Reading a computed binder interface on a GrpB family protein from Priestia

The target is a GrpB family protein from the bacterium Priestia, and the sequence used here may be one domain of it.

Target sequence: MRKIVQYETKWSLLYQMEKEALLNTLKDFSVDIEHIGSTSVPGLAGSPIVDILIGVKREEDINEVRAILKNKSHVYVAEKEMFVLLKEGVPAAHYPPIMTAKNARKLIPHDARRSHVYVTVSESPYWNERINFREQLRSSERARKNMKV

The site combines positive charge with greasy patches. Helices supply K80, R105, R130 and R144, along with the hydrophobic residues F133 and L137. Nearby loops add R2, I4, Q6, L44 and A45. The binder is a small helical protein of 92 residues.

Starting binder sequence: MKLTELAYEISKYDPFFMDLVIDYAAALSGEDLIGLDEEEIEEKAIEILFEKAKEHNSEVLKYLLKEAYEFLKEEGEEELADIAYKYYKELQ

In silico complex, binder last:
Amino acid sequence: MRKIVQYETKWSLLYQMEKEALLNTLKDFSVDIEHIGSTSVPGLAGSPIVDILIGVKREEDINEVRAILKNKSHVYVAEKEMFVLLKEGVPAAHYPPIMTAKNARKLIPHDARRSHVYVTVSESPYWNERINFREQLRSSERARKNMKV
Amino acid sequence: MKLTELAYEISKYDPFFMDLVIDYAAALSGEDLIGLDEEEIEEKAIEILFEKAKEHNSEVLKYLLKEAYEFLKEEGEEELADIAYKYYKELQ
């Protein structure tokens, strides 16, 4: 069941932990990793699932990166090029390793999800649009809160 | 088709679009979403985003409609894709 909650400062810490784990898992590849979505915007109410964008710097690496992430017992949603990372204590073996977006929405409870990981090419139009989206949210929230930059 | 009706049709087909709608609606009025169940969040988020987009930020709608267009095109939903593209162009 999806919930919207007040911003929690722990989301930034969870992102940093996930980023470090992903960098270690992908240490043989040249990648960029970014925190995106509502949890990347301090002060913004949102879904308590950390969204992570991985950009491979070499387009030819993208399939190998996806294969590695599949082997780390995550659920892959091919239609969205997205991995659902499960919380500790939720075994990935309970879910098919590849699911449609409809089945992932239906069968994987939001409270079982630790993070969503998206894989694209760094600095591609898709990458830039997702980063610009995040920056628009950050700018809007900072202006409303009068927070120091 | 009205823009809010289009958003509703897209959201039935593409759950990723709904995630983006909710993220943006939360930025505009997230306190109105706290405590609601999932169906209520989806309905309220569409209302918040598309009612307030006329007042605040058409770039958000352009971004969302462009993403929807590209997804629908890849899925072969040409009629919905054409409608989404038409709205995208009308928002500058």

In the starting model, helix 2 of the binder does much of the work. F16 rests on K80 and R130, D19 pairs with R2, and Y24 lies against F133 and L137. The loop after it sets L33 and I34 on the target's I4, while helix 4 brings Y63 to E129 and F133. Both the structures and the verdicts below are computed from models of the two proteins together; none of it has been measured. The baseline is always the best design so far, and each trial changes only that.

1. What happens when helix 2 takes F16M and A26E, and the following loop takes I34L? Predicted binding is weaker, so the baseline stays as it was. Before the changes, the binder's F16 covers the target's K80 and R130, I34 sits on I4 and Q6, and A26 only grazes L44 and A45. The new model is too uncertain to show what replaces these contacts. One possible reason is that A26E puts a charge beside the hydrophobic L44, but the three changes are not separated.

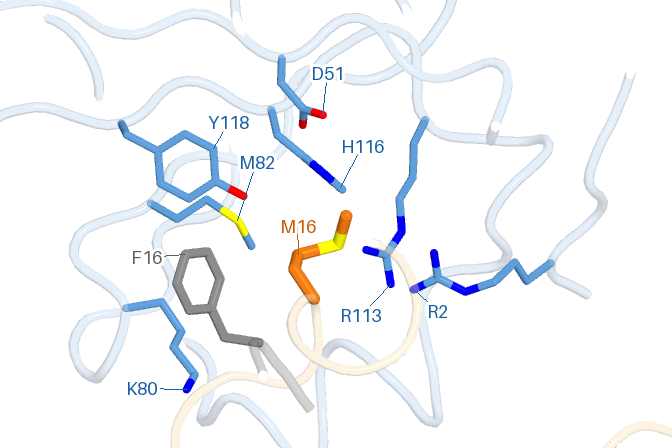
Close-up of F16M, laid onto the earlier design's pose, with the old side chain gray, the new one orange and target residues including R2, K80 and Y118 blue. In every panel, a dashed line is a polar contact in that particular model; the text follows the consensus of the predictions, so the two can differ.

2. If F16 alone is cut back to alanine, F16A, does the binder cope? The modelled interaction gets weaker, and F16 is kept. Here only one residue differs, so the loss belongs to this position. The phenylalanine lies over the target's K80 and R130; alanine has neither the ring nor the reach, which probably explains the drop. The variant's own contacts cannot be read with confidence.

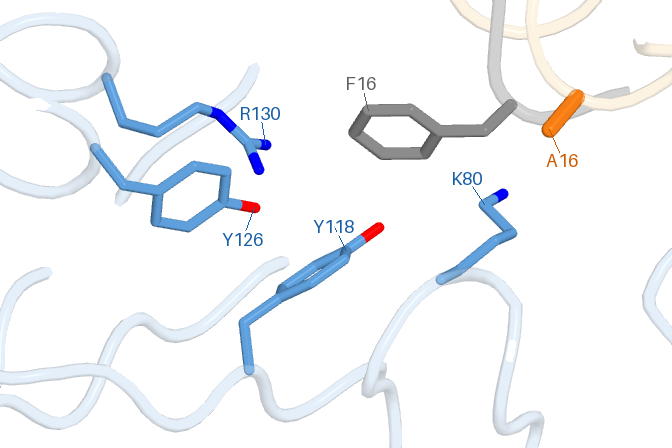
Close-up of F16A with the target residues K80, Y118, Y126 and R130.

3. One helical turn further on, can a large aromatic replace an acid, as in D19W? Predicted binding is weaker, and the baseline does not move. The binder's D19 forms a salt bridge with the target's R2. Tryptophan has no negative charge to offer that arginine, a likely reason for the loss, although the model does not settle where the new side chain goes.

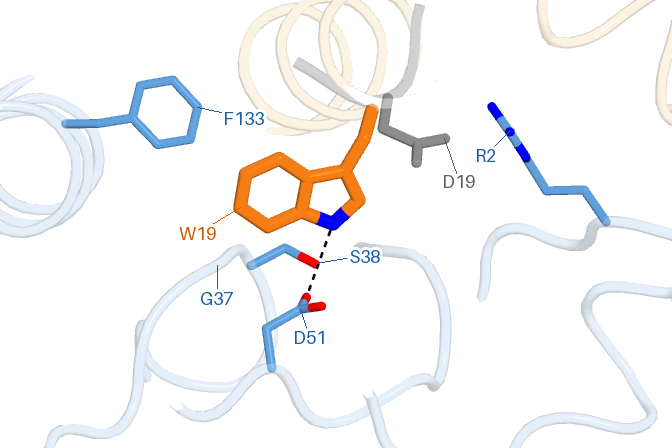
Close-up of D19W with target residues including R2, S38 and F133.

4. What do A27K on helix 2 and V60I and E67I on helix 4 do together? The modelled interaction gets weaker, so none of the three is carried forward. A27 rests on the target's L44, and its backbone hydrogen-bonds to R144. V60 makes slight contact with Q136, and E67 lies near E129, a residue of the same charge. A lysine at 27 would bring positive charge towards R144, which may hurt, but the trial cannot say which change matters, and the new contacts are unclear.

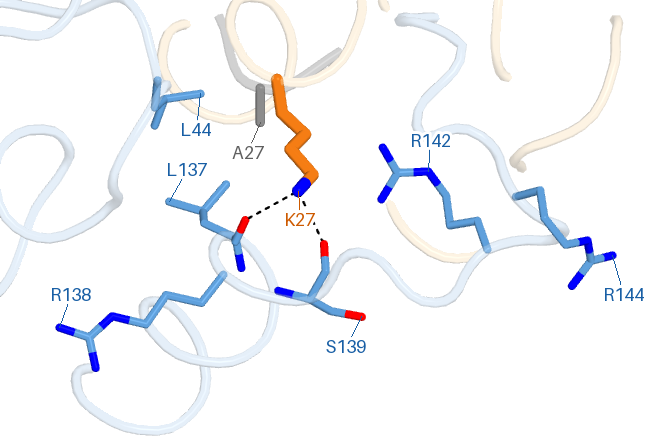
Close-up of A27K with target residues including L44, L137 and R144.

5. Does the shape of a greasy loop residue matter when its size does not change, as in L33I? Predicted binding is about the same, and the baseline keeps its leucine. L33 sits against the target's I4. Isoleucine is equally large and equally hydrophobic, so it can plausibly do the same job, though its contacts are not resolved.

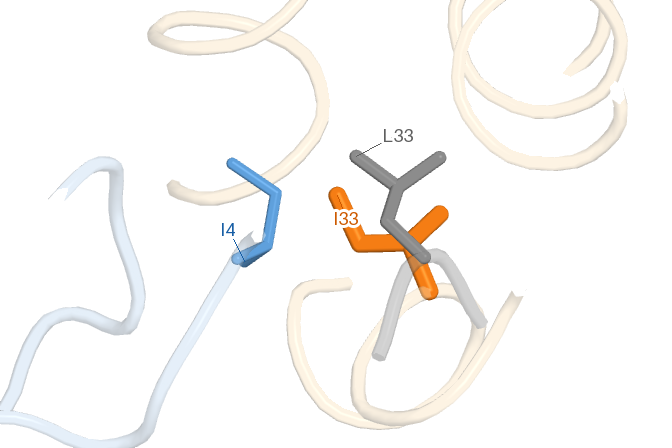
Close-up of L33I with the target residue I4.

6. Now take three changes at once: Y24A and A26V on helix 2, and Y63F on helix 4. How does the set fare? The modelled interaction gets much stronger, and all three changes enter the baseline. A24 gives up the tyrosine's contact with L137 but still touches F133. V26 now rests properly on L44 and A45, where alanine made only light contact. F63 keeps E129 and F133 and adds R130. Elsewhere, the binder's D23 meets S38, A27 meets L137 and L64 meets F133. Valine's larger hydrophobic surface beside L44 may help, but the gain belongs to the set and cannot be divided.

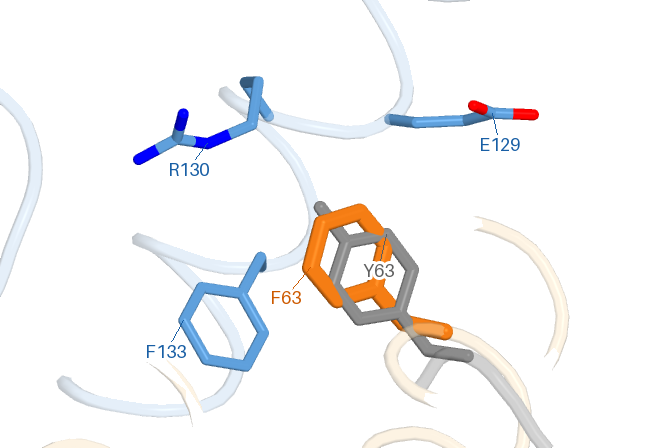
Close-up of Y63F with the target residues E129, R130 and F133.

7. Is there room on helix 4 for one more carbon, V60I? Predicted binding is stronger, and isoleucine joins the baseline. This change stands alone, so the credit is its own. Residue 60 lies against the target's Q136 both before and after. Around it, the binder's E67 gains a salt bridge with R130, while A24 and L64 lose their hold on F133. The contacts are therefore mixed; a slightly larger hydrophobic side chain filling the interface better is a reasonable guess, not something they prove.

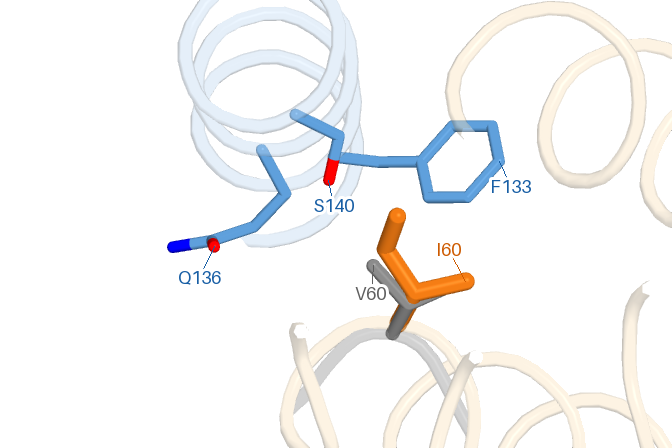
Close-up of V60I with the target residues F133, Q136 and S140.

8. What if the loop loses a greasy residue, I34S, while helix 4 swaps an acid for an aromatic, E67Y? The modelled interaction gets weaker, and both changes are dropped. I34 nestles among the target's I4, V5, Q6 and A45; serine only grazes I4 and Q6. E67 gives up its salt bridge with R130, although Y67 hydrogen-bonds to K80. Further off, E38 gains a salt bridge with R2 and L64 returns to F133, but P15 and F16 lose contacts with R105, and D23 loses its hydrogen bond to S38. Serine is small and polar, a poor match for a hydrophobic pocket, which may account for part of the loss.

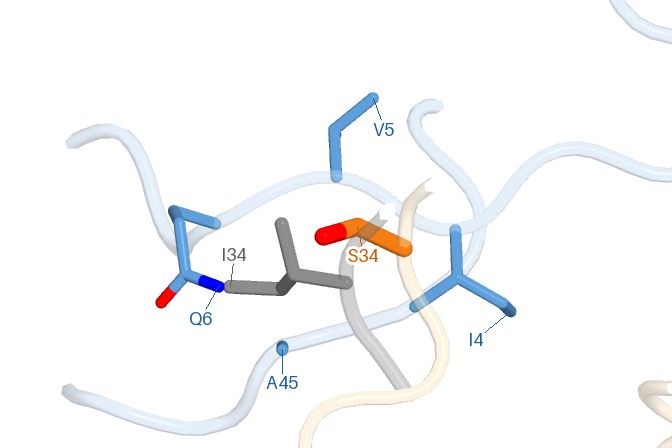
Close-up of I34S with the target residues I4, V5, Q6 and A45.

9. Can helix 2 take a histidine in place of a leucine, L20H, while helix 4 trades its acid for alanine, E67A? Predicted binding is stronger, and both changes are carried forward. L20 only brushes the target's F133, whereas H20 lies firmly against it. A67 gives up the salt bridge with R130 but also takes a negative charge away from E129. The binder's D19 now pairs with K80, F16 reaches Y118 and P15 settles on K80, while D14 loses its salt bridge with K80. An aromatic ring at 20 plausibly suits F133, yet the two changes share the credit.

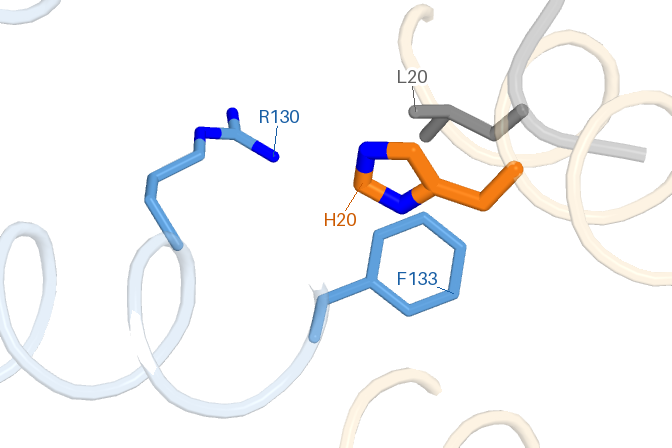
Close-up of L20H with the target residues R130 and F133.

10. Does helix 3 need its acid at position 38, or will E38T do? Predicted binding is about the same, so the glutamate stays in the baseline. E38 hydrogen-bonds to the backbone of the target's R2 and forms a salt bridge with R105. Threonine, having no charge, loses the salt bridge but keeps the hydrogen bond. Meanwhile the binder's E42 picks up a salt bridge with R2, which may offset the loss.

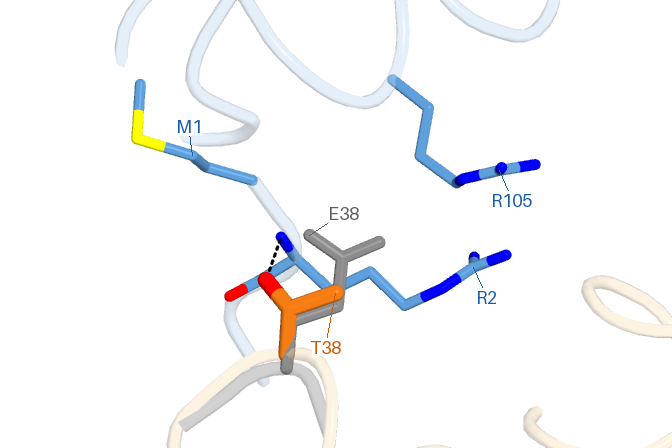
Close-up of E38T with the target residues M1, R2 and R105.

11. How do L28A on helix 2, L33Y in the loop and F63I on helix 4 combine? The modelled interaction gets much weaker, and the baseline is unchanged. F63 lies against E129, N132, F133 and Q136 of the target; I63 only grazes Q136. Y33 still rests on I4, and residue 28 makes only light contact either way. A27 gains L44, while I41 loses R2. The lost aromatic ring at 63 is the clearest difference and a likely contributor, but it is not tested alone here.

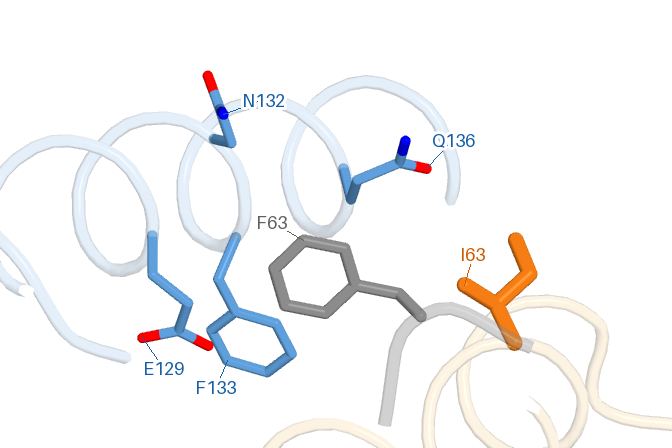
Close-up of F63I with the target residues E129, N132, F133 and Q136.

12. Suppose helix 2 takes a bigger aromatic, F16W, together with I22M and S29P. Does it gain? No: predicted binding is much weaker, and all three are set aside. W16 itself looks well placed, keeping K80, Y118 and R130, adding Y126 and hydrogen-bonding to the backbone of K80. The losses lie elsewhere. M22 no longer holds R2, P29 loses a light touch on R144, and the backbone hydrogen bond from A27 to R144 disappears, as does E31's bond to Q6. Proline fits poorly inside a helix, so S29P is a plausible culprit, though not an isolated one.

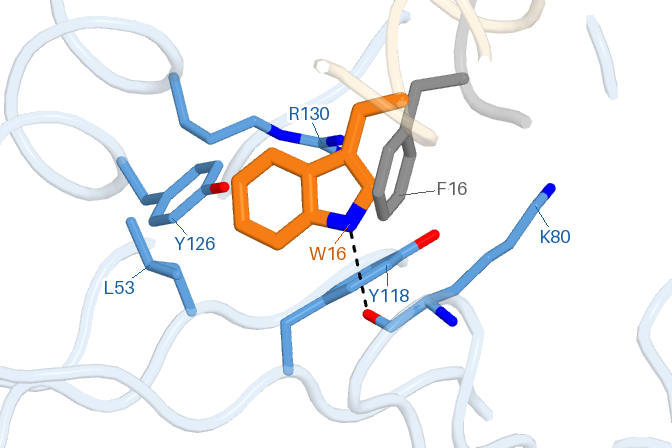
Close-up of F16W with target residues including K80, Y118, Y126 and R130.

13. What follows from A27N and S29Y on helix 2 with I60S on helix 4? The modelled interaction gets much weaker, and the baseline holds. N27 actually gains contacts, resting on L44 and L137 and hydrogen-bonding to S140 and R144. Y29 finds no lasting partner. I60 had packed against F133, Q136 and L137, while S60 only skims the last two. D23, E31 and I34 each lose a contact too. Replacing a hydrophobic residue with a small polar one at 60 probably costs something, but its share is unknown.

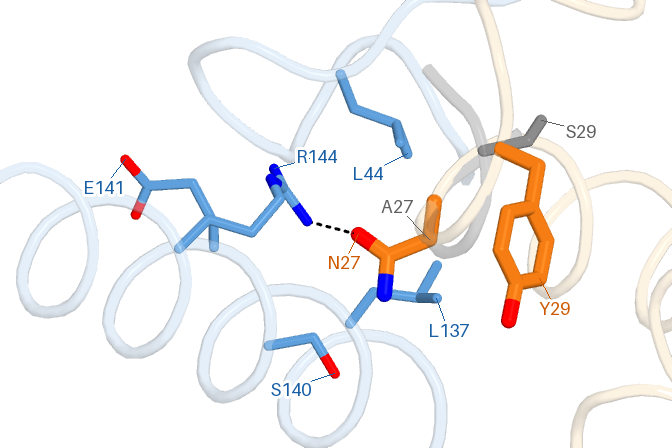
Close-up of A27N and S29Y with target residues including L44, L137, S140 and R144.

14. Does E38T behave differently alongside Y13K on helix 1 and I83E on helix 5? Predicted binding barely moves, and the baseline stays put. Residues 13 and 83 have no lasting contact with the target before or after, so even these changes of charge have little to act on. At 38, threonine again keeps its hydrogen bond to the backbone of R2 and loses the salt bridge with R105, while E42 again pairs with R2.

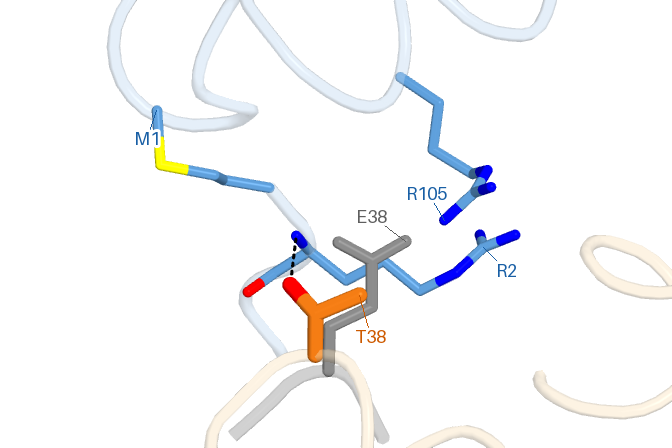
Close-up of E38T with the target residues M1, R2 and R105.

15. And when E38T is paired with K54I, further along helix 3? The modelled interaction is essentially unchanged, so neither change is adopted. Residue 54 touches nothing on the target as lysine or as isoleucine. The exchange around 38 is the familiar one: R105 loses its partner in E38, and R2 gains one in E42.

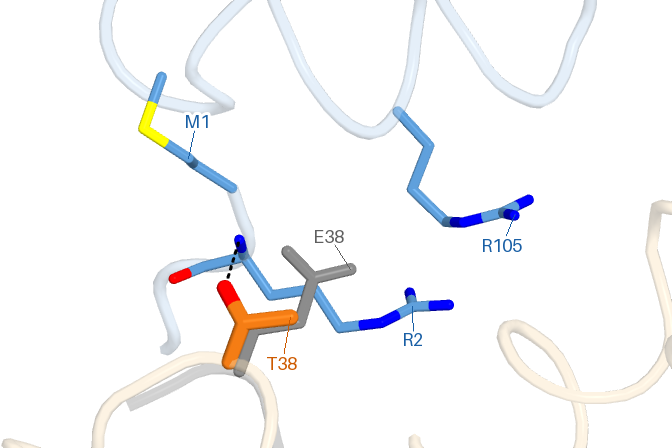
Close-up of E38T with the target residues M1, R2 and R105.

16. What if the loop takes L33N and I34V while helix 4 takes L64G? Predicted binding is much weaker, and the baseline is kept. N33 hardly meets I4, V34 holds V5 and Q6 but not I4 or A45, and G64 no longer reaches F133. The whole binder also shifts: L3, L6 and A7 of helix 1 find new contacts at L137, Q136 and F133, while I22, A27 and E31 lose theirs. Less hydrophobic surface at these three positions may be what loosens the fit, but the shift prevents a finer account.

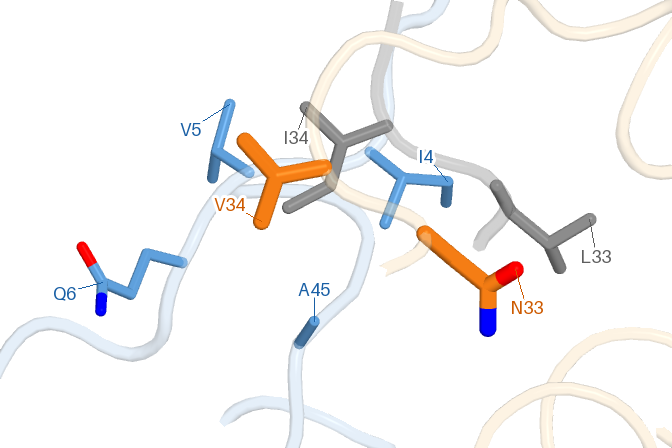
Close-up of L33N and I34V with the target residues I4, V5, Q6 and A45.

17. Taken alone, does K54I matter? Predicted binding is about the same, and lysine remains. Position 54 has no lasting contact with the target in either form, so a change of charge and polarity there has little at the interface to disturb.

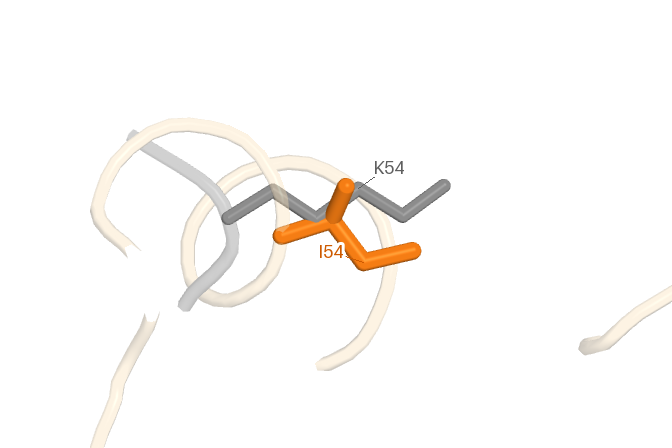
Close-up of K54I, with no target residue close enough to be drawn.

The best design overall is the baseline set in trial 9. It carries Y24A, A26V, Y63F, V60I, L20H and E67A, and its predicted binding is much stronger than the starting design's.

Final binder sequence: MKLTELAYEISKYDPFFMDHVIDAAVALSGEDLIGLDEEEIEEKAIEILFEKAKEHNSEILKFLLKAAYEFLKEEGEEELADIAYKYYKELQ

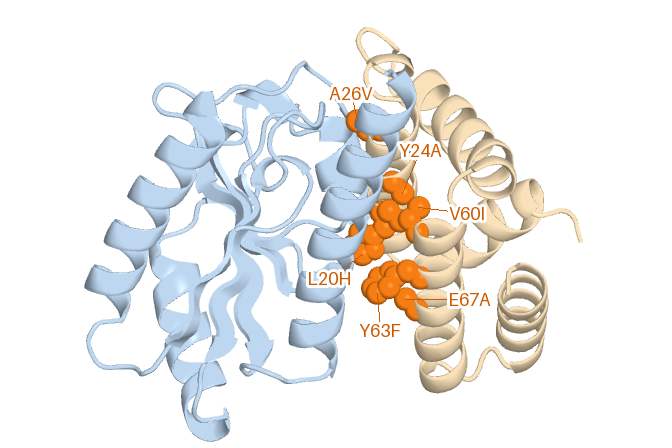
The whole final complex, with the target pale blue, the binder pale orange and the side chains that differ from the start shown as orange spheres.

What does this target want from a binder? The predictions favor helix 2 as the main contact surface. Position 16 should be a large aromatic: phenylalanine serves K80, Y118 and R130, and alanine alone is weaker. Tryptophan remains open, since it keeps those contacts but was tried only among other changes. Position 19 should be an acid, facing R2 and K80. Histidine at 20 suits F133, valine at 26 suits L44 and A45, and alanine is accepted at 24, though each arrived with other changes. Position 27 seems best left as small alanine; lysine and asparagine appear only in weaker sets, the latter despite extra contacts.

On helix 4, the predictions favor isoleucine over valine at 60, the best isolated gain. They also favor phenylalanine at 63, facing E129 and F133, and alanine at 67, with less certainty because both came in sets. In the loop, position 33 wants a hydrophobic residue to meet I4, and leucine and isoleucine do equally well. Isoleucine looks right at 34, since leucine, serine and valine all appear in weaker sets. Position 38 needs only a side chain that can hydrogen-bond to the backbone of R2, because glutamate and threonine are equivalent.

What should be avoided is trimming the aromatic at 16 or removing the acid at 19. With more doubt, the same goes for small polar residues at 34 and 60, proline at 29 and glycine at 64. Changes at 54, far from the target, bring nothing, and those at 13 and 83 appear just as neutral. A final caution comes from W16 and N27: new contacts at one residue do not guarantee stronger predicted binding for the whole design.